# Mutating a nanobody against a von Willebrand factor A domain-containing protein

The target is von Willebrand factor A domain-containing protein 5A from Schistocephalus solidus, possibly just one domain of it.

Target sequence: MDVAGNEETPKDILVSVAELQNLKGFWKLEAKLAALLDCQLDKLISSKPKKPTELEDAVWATALVVAFLKTKFADRRLEWQLMAKKAQAWLAGRLTAESSVDEVINEAAAVLVATSGPMKQKK

Starting nanobody, numbered sequentially along the chain: EVQLVESGGGVVQPGGSLRLSCAASGSIRKNSVFAWYRQAPGKQRELVALITSSSRTHSADSVKGRFTISRVNAKDTVYLQMNSLRPEDTALYYCYMFRWLSIDAEQYWGQGTLVTVSS

Modelled complex:
């Protein structure tokens, strides 16, 4: 421990999210992620679309993270855009169409808005 | 540049029904999400229901089974069918829309339409 002290600086949430990203570009639907999104895991699980076809947990978790980044951290886009690009590429490989990727992220954004209120005003 | 105009509010007796409309003027893009919020006197604004571009819906527990949100994309209009109305449903009802953009998201609010449920 040096003279600069032993004070702990809270870890940047974007760093924490990036550390949980799988090398292929996805996230797991798990308690660690739910805590970072400031949501209860049970609520994230129950919000997963089940029709017409039930989504994979990793697909839903990944959509939730991309939606979270775009809705909560729009002012820091340069710091997370590569992480999101990798995530969206992974989603495209798991889904059959580009509009399906946008649709799944849109569904996830709706959950975040419903849980945490309307998007914050940037103006 | 979307404008949201609500209509259909009014005075109704308990047990009655109303249908609220929210007309969106301007260009509506894919990936829009619409919601109805309400604010009763002395209370915070709360979500009533929302509908995604794929027509998946979510409703608040307090209105589940009584209120139905729907959309007609060809008319850029969202509806809230309100059945079995109660005095506690009295509030100013707001249409809210946000849409997904490649860089950022946009959001818009209507001015609100008043619903009064009283004997």
């Amino acid at each position: 421990m040096d003279v600069a002290g032993n004070e702990e600086t809270p870890k940047d949430i974007l760093v924490s999210v990036a550390e949980l990203q799988n090398l292929k570009g996805f996230w797991k639907l798990e308690a660690k992620l739910a805590a970072l999104l400031d949501c209860q895991l049970d609520k994230l699980i129950s919000s997963k679309p089940k029709k017409p076809t039930e989504l994979e947990d990793a697909v839903w978790a990944t959509a939730l993270v991309v939606a979270f980044l775009k809705t909560k951290f729009a002012d820091r886009r340069l710091e997370w855009q590569l992480m999101a690009k990798k995530a969206q590429a992974w989603l495209a490989g798991r889904l059959t169409a580009e509009s399906s990727v946008d649709e799944v992220i849109n569904e996830a954004a709706a959950v975040l808005v419903a849980t945490s209120g309307p998007m914050k005003q940037k103006k | 540049e979307v404008q949201l105009v609500e209509s259909g509010g009014g005075v109704v007796q308990p047990g009655g029904s109303l249908r609220l409309s929210c007309a969106a003027s301007g260009s509506i893009r894919k990936n829009s999400v619409f919601a109805w919020y309400r604010q009763a006197p002395g209370k915070q604004r709360e979500l009533v229901a929302l509908i995604t571009s794929s027509s998946r819906t979510h409703s608040a527990d307090s209105v589940k089974g009584r209120f139905t949100i729907s959309r007609v994309n060809a008319k850029d209009t969202v509806y809230l069918q309100m059945n079995s109305l109660r005095p506690e449903d009295t509030a100013l009802y707001y249409c809210y829309m946000f849409r997904w953009l490649s860089i950022d998201a946009e959001q818009y609010w209507g001015q609100g339409t008043l619903v009064t449920v009283s004997s």

All structures and binding effects here are model predictions, not experimental findings.

## Candidate 1

Does the S53->I + F98->Y + L101->Y variant gain or lose affinity for the target?

It loses predicted affinity against the reference, the best design so far, which for now is the starting nanobody. In CDR2, isoleucine cannot keep S53's hydrogen bond to target N106. In CDR3, Y98 retains phenylalanine's packing on target A109, V113 and M119 and adds backbone hydrogen bonds, while Y101 finds no lasting partner. These contacts do not clearly explain the loss.

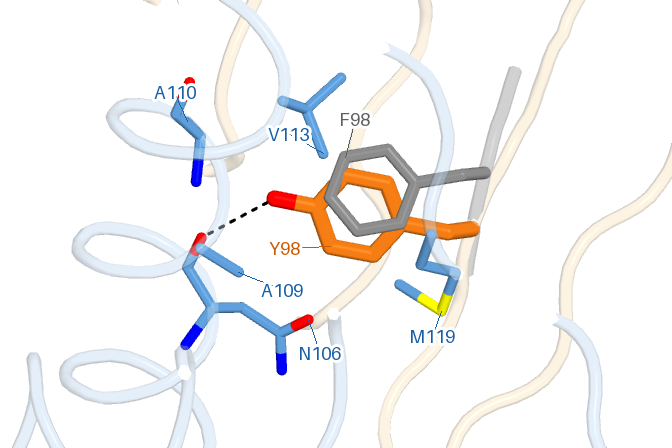
F98->Y near target N106, A109, A110, V113 and M119, with the old side chain gray, the new one orange and target residues blue. In every panel, a dashed line is a polar contact in that particular model; the text goes by what most predictions agree on, which may be fewer bonds.

## Candidate 2

Does S53->N + R56->E + Y96->R weaken the interaction with the target?

Yes, it is predicted to weaken it greatly, and no reliable binding pose emerges. In the reference, S53 bonds to target N106, R56 in CDR2 forms a salt bridge with target E107, and Y96 in CDR3 rests on target P118. Reversing the charge at 56 could replace attraction with repulsion, though its share of the loss is unknown.

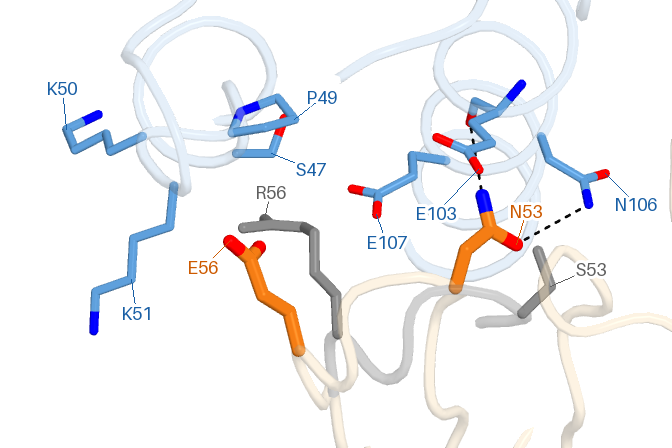
R56->E and S53->N with target residues including P49, N106 and E107.

## Candidate 3

Can you tell me whether Y96->A + I103->R improves or worsens binding?

Neither; the prediction looks neutral, and the reference stays. Alanine gives up Y96's packing on target P118 and its hydrogen bond to the M119 backbone. In CDR3, R103 trades isoleucine's packing on target R77 for a backbone hydrogen bond. The pose shifts, and binder N31 gains contacts with target E103 and N106, perhaps offsetting the losses.

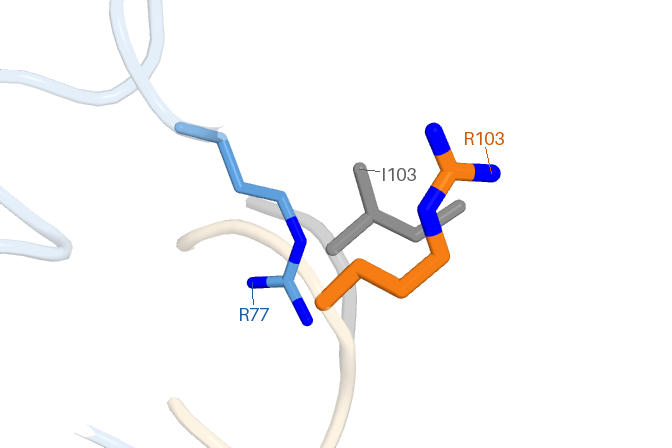
I103->R beside target R77.

## Candidate 4

Please excuse the basic question, but what does S53->P + F98->L + I103->V do to affinity?

It reduces predicted affinity. P53 lies against target N106 without serine's hydrogen bond, and V103 still packs on target R77. L98 only grazes target A109, V113 and M119, suggesting that leucine is too small to cover this hydrophobic patch as phenylalanine does.

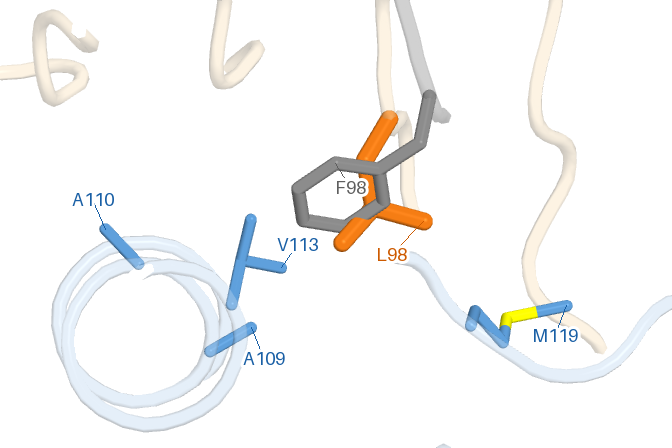
F98->L with target A109, A110, V113 and M119.

## Candidate 5

Should K30->N + N31->H + Y96->I go into the affinity-maturation round?

No; it is predicted to undermine binding, and its placement on the target is uncertain. In the reference's CDR1, K30 has no stable contact and N31 only brushes target D102, E103 and N106. Isoleucine lacks the hydroxyl and reach of Y96, but candidate 3 tolerates losing that tyrosine, so the cause is unclear.

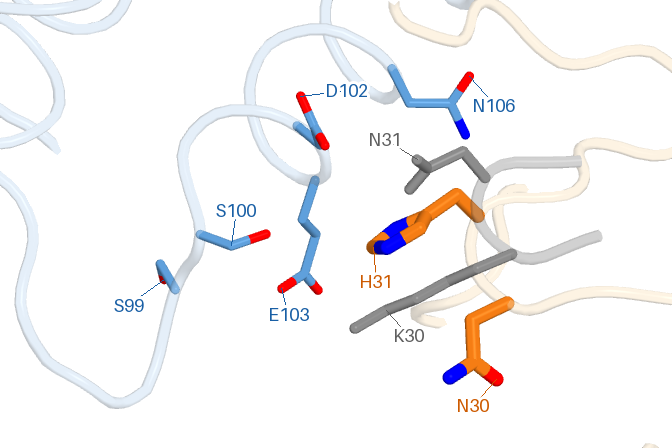
N31->H and K30->N near target D102, E103 and N106.

## Candidate 6

Does the T52->Y + Y96->G variant gain or lose affinity?

It loses a great deal of predicted affinity and has no dependable pose. T52 in CDR2 normally sits against target E107 and hydrogen-bonds to it, an arrangement that bulky tyrosine may not fit. Glycine at 96 removes the ring that covers target P118 and could also loosen the base of CDR3.

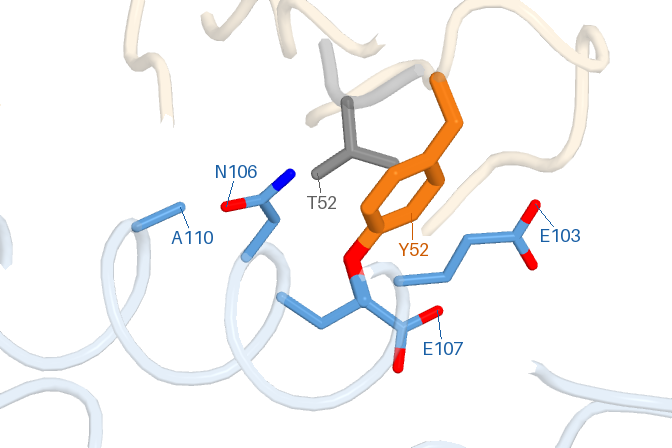
T52->Y with target E103, N106, E107 and A110.

## Candidate 7

Does S54->H + F98->I + Q107->W weaken the interaction?

Yes, severely in the prediction, which settles on no clear pose. Three reference contacts are at stake: the hydrogen bond from S54 in CDR2 to target E107, F98's hydrophobic packing, and the hydrogen bond from Q107 in CDR3 to the target's M119 backbone. Two polar side chains become larger rings while the central aromatic ring disappears, and any of these changes could spoil the fit.

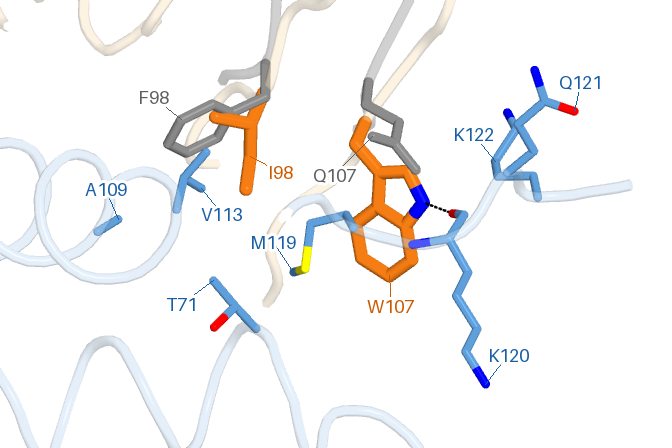
Q107->W and F98->I with target residues including A109, V113 and M119.

## Candidate 8

Does V33->P + L50->A improve or worsen binding?

It worsens predicted binding sharply, leaving no trustworthy pose. V33 in CDR1 and L50 in CDR2 both rest on target A110, and L50 also reaches A114. These helical alanines offer little bulk, so the binder probably has to supply it. Alanine at 50 supplies less, and proline at 33 may distort the backbone.

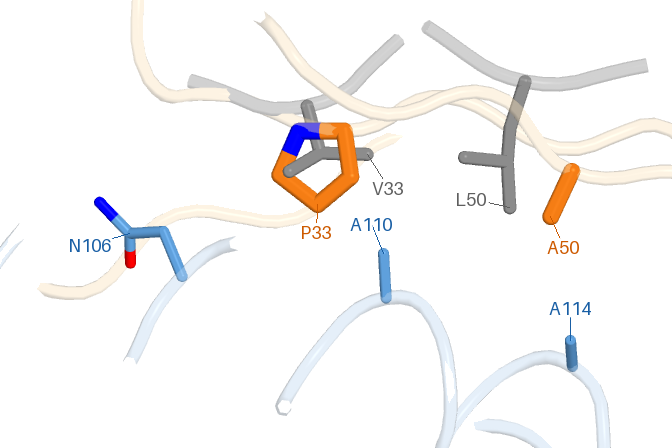
V33->P and L50->A facing target N106, A110 and A114.

## Candidate 9

What does N31->T + Y96->Q + D104->L do to affinity?

It reduces predicted affinity substantially, and the complex cannot be modelled with confidence. Leucine cannot form the salt bridge that D104 in CDR3 makes with target K122, and glutamine offers target P118 no ring. Threonine adds a branched side chain where N31 skims target D102, E103 and N106. The three effects cannot be separated.

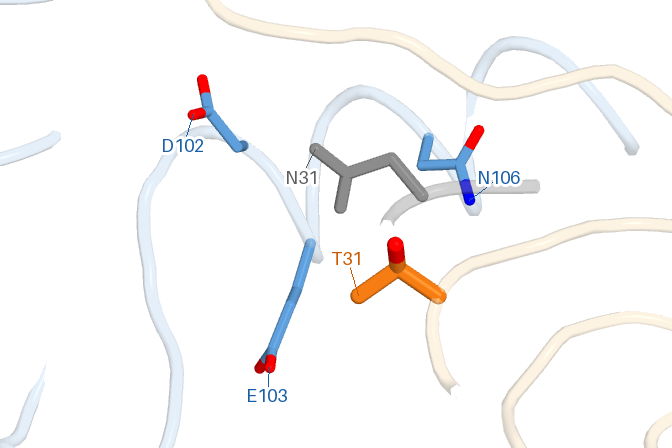
N31->T near target D102, E103 and N106.

## Candidate 10

Should Y96->M + S102->T + E106->Y go into the maturation round?

No; predicted binding falls steeply, with no convincing pose. All three sit in CDR3. Methionine lacks Y96's ability to bond to the target's M119 backbone. Binder S102 and E106 make only glancing contact with target K70 and M119, respectively, so the old contacts say little about why the drop is so large.

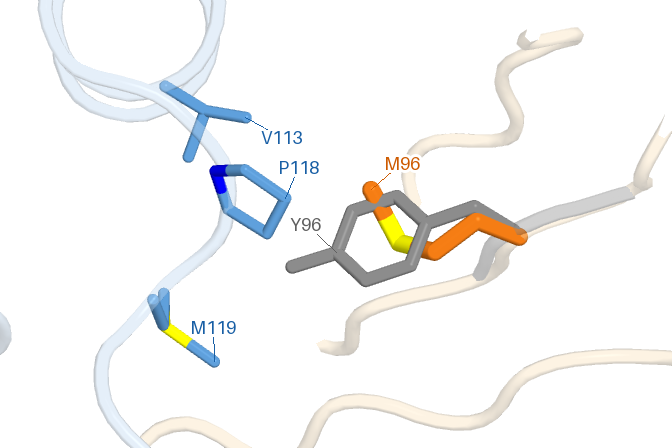
Y96->M, laid onto the reference pose, with target V113, P118 and M119.

## Candidate 11

Does the W100->D + A105->M + Q107->N variant gain or lose affinity?

It gains a great deal of predicted affinity and becomes the reference, carrying all three CDR3 mutations forward. W100 packs on target A67, K70, I105 and A109. Its replacement, D100, forms a salt bridge with K70, still touches I105 and makes a backbone hydrogen bond to target N106, although it lies near the like charge of target D102.

Where alanine touches only target M119, binder M105 also reaches K70 and A109, plausibly covering surface vacated by the tryptophan. Binder N107 keeps its packing on M119 and hydrogen-bonds to target Q121 instead of the M119 backbone. Elsewhere, binder N31 gains a backbone bond to target N106 as S53 loses its bond there. No single mutation can be given the credit.

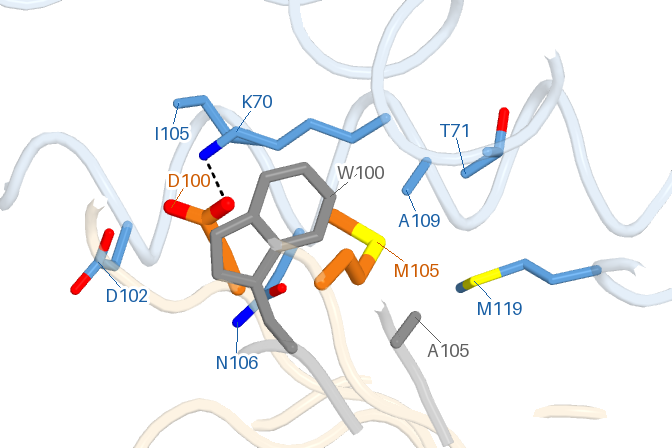
W100->D and A105->M with target residues including K70, D102, I105, A109 and M119.

## Candidate 12

Does T52->K + H58->W weaken the interaction?

Yes, predicted binding is far weaker than the new reference's. K52 swaps threonine's hydrogen bond for a salt bridge with target E107, but neighbouring S54 loses its own bond to that glutamate. Also in CDR2, W58 fails to keep histidine's contact with target A114. The larger side chains may disturb the loop more than a new charge pair can repay.

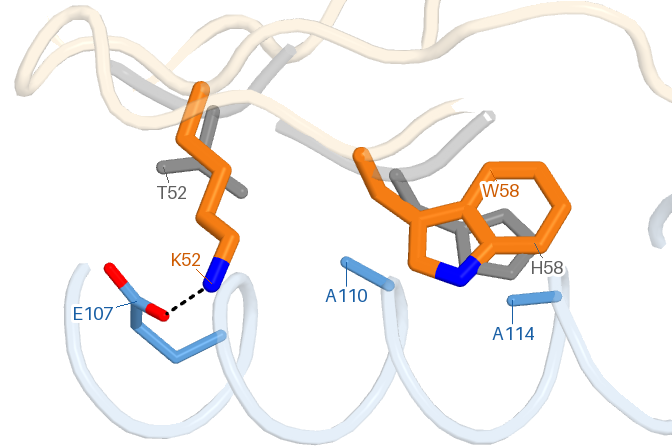
T52->K and H58->W with target E107, A110 and A114.

## Candidate 13

Can you tell me whether L50->V + S54->D improves or worsens binding?

It worsens it greatly in the prediction, and the pose is unresolved. Valine is shorter than L50 and may fall short of target A110. Aspartate puts a negative charge where S54 hydrogen-bonds to target E107, so repulsion is another plausible cause.

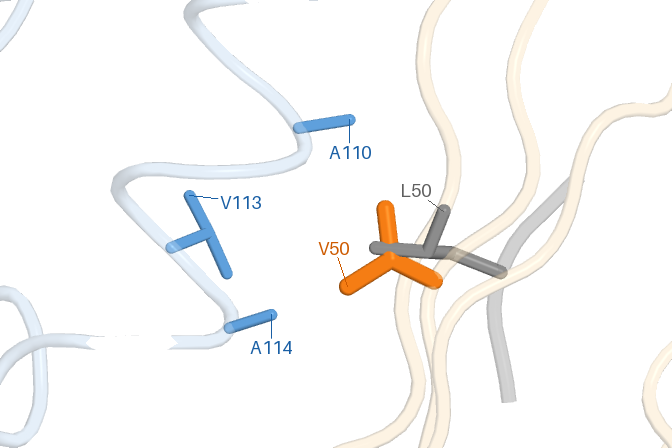
L50->V facing target A110, V113 and A114.

## Candidate 14

What does S54->L + S102->G do to affinity?

It raises predicted affinity, and both mutations join the reference. L54 packs along target E103 and E107, presumably on their nonpolar stems, and hydrogen-bonds to E107 through its backbone. G102 keeps the backbone bonds that serine makes to target K70 and Q88, so these need no side chain.

Binder D100 now packs on K70 and is no longer close to the charge of target D102, which gains a hydrogen bond from binder N31. Binder L101 loses a backbone bond to K70. The gain could come from added packing, a more accommodating CDR3, or both.

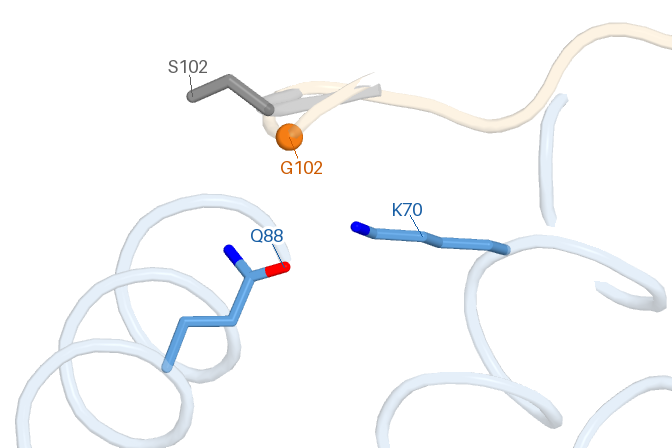
S102->G with target K70 and Q88.

## Candidate 15

Should L50->Y + T52->D + S53->R go into the maturation round?

No; it is predicted to damage binding badly, and no credible pose is found. Tyrosine may be too large for L50's place on target A110, and aspartate brings a like charge to T52's partner, target E107. S53 is now only in faint contact with target E103 and E107, and any attraction arginine offers them does not rescue the combination.

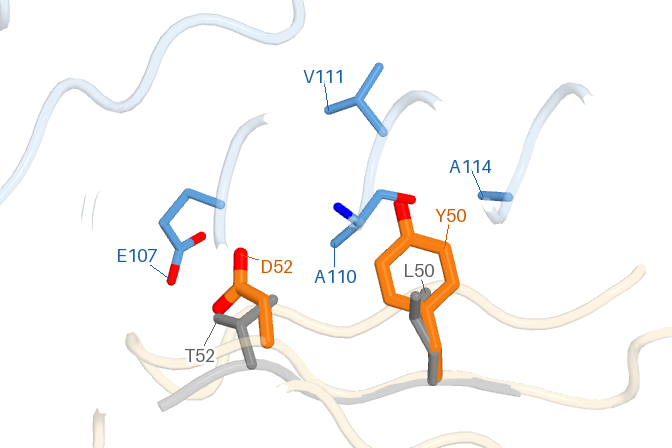
L50->Y and T52->D, laid onto the reference pose, with target E107, A110, V111 and A114.

## Candidate 16

Does the H58->R + F98->S variant gain or lose affinity?

It suffers a large predicted loss. R58 leaves histidine's contact with target A114 to form a salt bridge with target E107 and a hydrogen bond to the S47 backbone. S98 hardly meets the target, whereas F98 covers A109, A110, V113 and M119. The pose shifts, taking binder V33 off target A110 and framework Y37 off target P118. New polar bonds apparently cannot replace this hydrophobic packing.

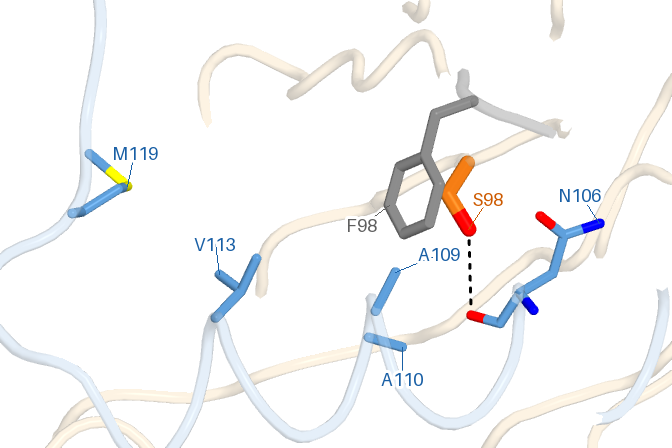
F98->S with target N106, A109, A110, V113 and M119.

## Candidate 17

Does Y96->I + M105->F weaken the interaction?

Yes, by a wide margin in the prediction. I96 holds neither of tyrosine's contacts with target P118 and M119. F105 keeps methionine's packing on target K70 and A109 and adds T71, but loses M119. Framework Y37 and W109 also come away from P118, suggesting that the grip on the target's C-terminal loop loosens as a whole.

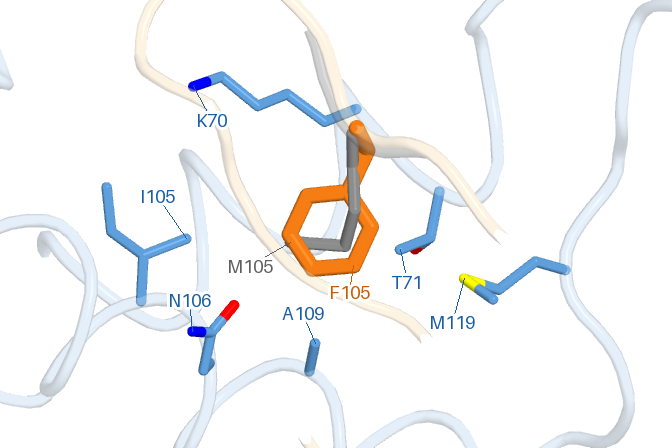
M105->F with target residues including K70, T71, A109 and M119.

## Candidate 18

Does R56->P + N107->S improve or worsen binding?

Neither; predicted binding is about the same, so the reference stands. Proline gives up R56's salt bridge with target E107 and its contacts with S47 and P49. Binder S53 and S55 gain hydrogen bonds to target E103 and E107, respectively, which may compensate. Binder S107 matches asparagine's packing on target M119 and its bond to Q121.

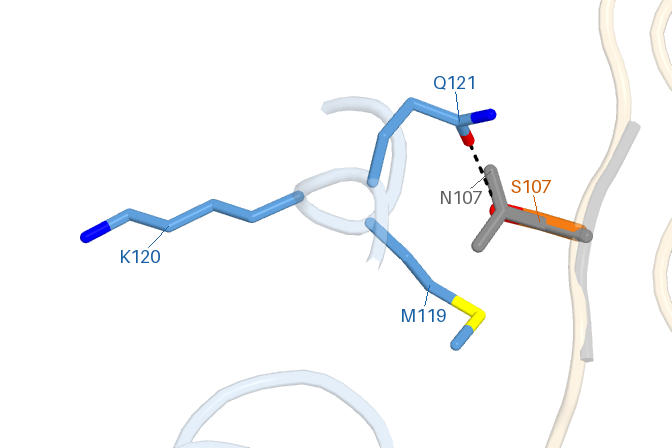
N107->S with target M119, K120 and Q121.

## What does this target want from a binder?

The best design is candidate 14, which carries S54->L + W100->D + S102->G + A105->M + Q107->N. Its interface is modelled with confidence, and its predicted binding is far better than the starting nanobody's.

Final sequence: EVQLVESGGGVVQPGGSLRLSCAASGSIRKNSVFAWYRQAPGKQRELVALITSLSRTHSADSVKGRFTISRVNAKDTVYLQMNSLRPEDTALYYCYMFRDLGIDMENYWGQGTLVTVSS

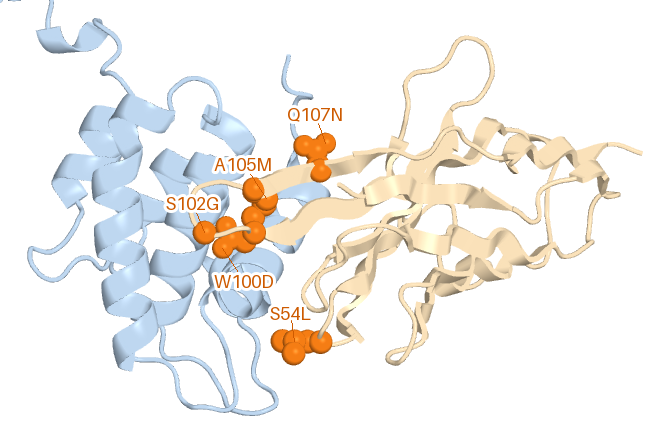
The whole final complex, with the target pale blue, the binder pale orange and side chains that differ from the start as orange spheres.

The predictions favor a hydrophobic centre, with binder V33, L47, L50 and F98 covering the helical face formed by target A109, A110, V113 and A114. Every candidate that replaces L50 or F98 fares worse, though always alongside other mutations.

Around target K70, they favor acidic D100, flexible hydrophobic M105 and backbone bonds from G102. Against target E103 and E107, they favor small, polar T52 and nonpolar L54. Binder N31 adds hydrogen bonds to target D102 and N106.

On the target's C-terminal loop, the favored arrangement places binder Y37, Y96 and W109 on P118, a small polar residue at 107 by Q121, and acidic D104 by K122. Y96 and R56 can each be lost in one neutral combination, although every other candidate replacing Y96 does worse.

The predictions argue against shrinking the hydrophobic centre, putting large side chains at binder positions 52 and 58, and introducing acids into CDR2 near target E107. They also suggest that a new salt bridge is a poor trade when the surrounding packing is lost.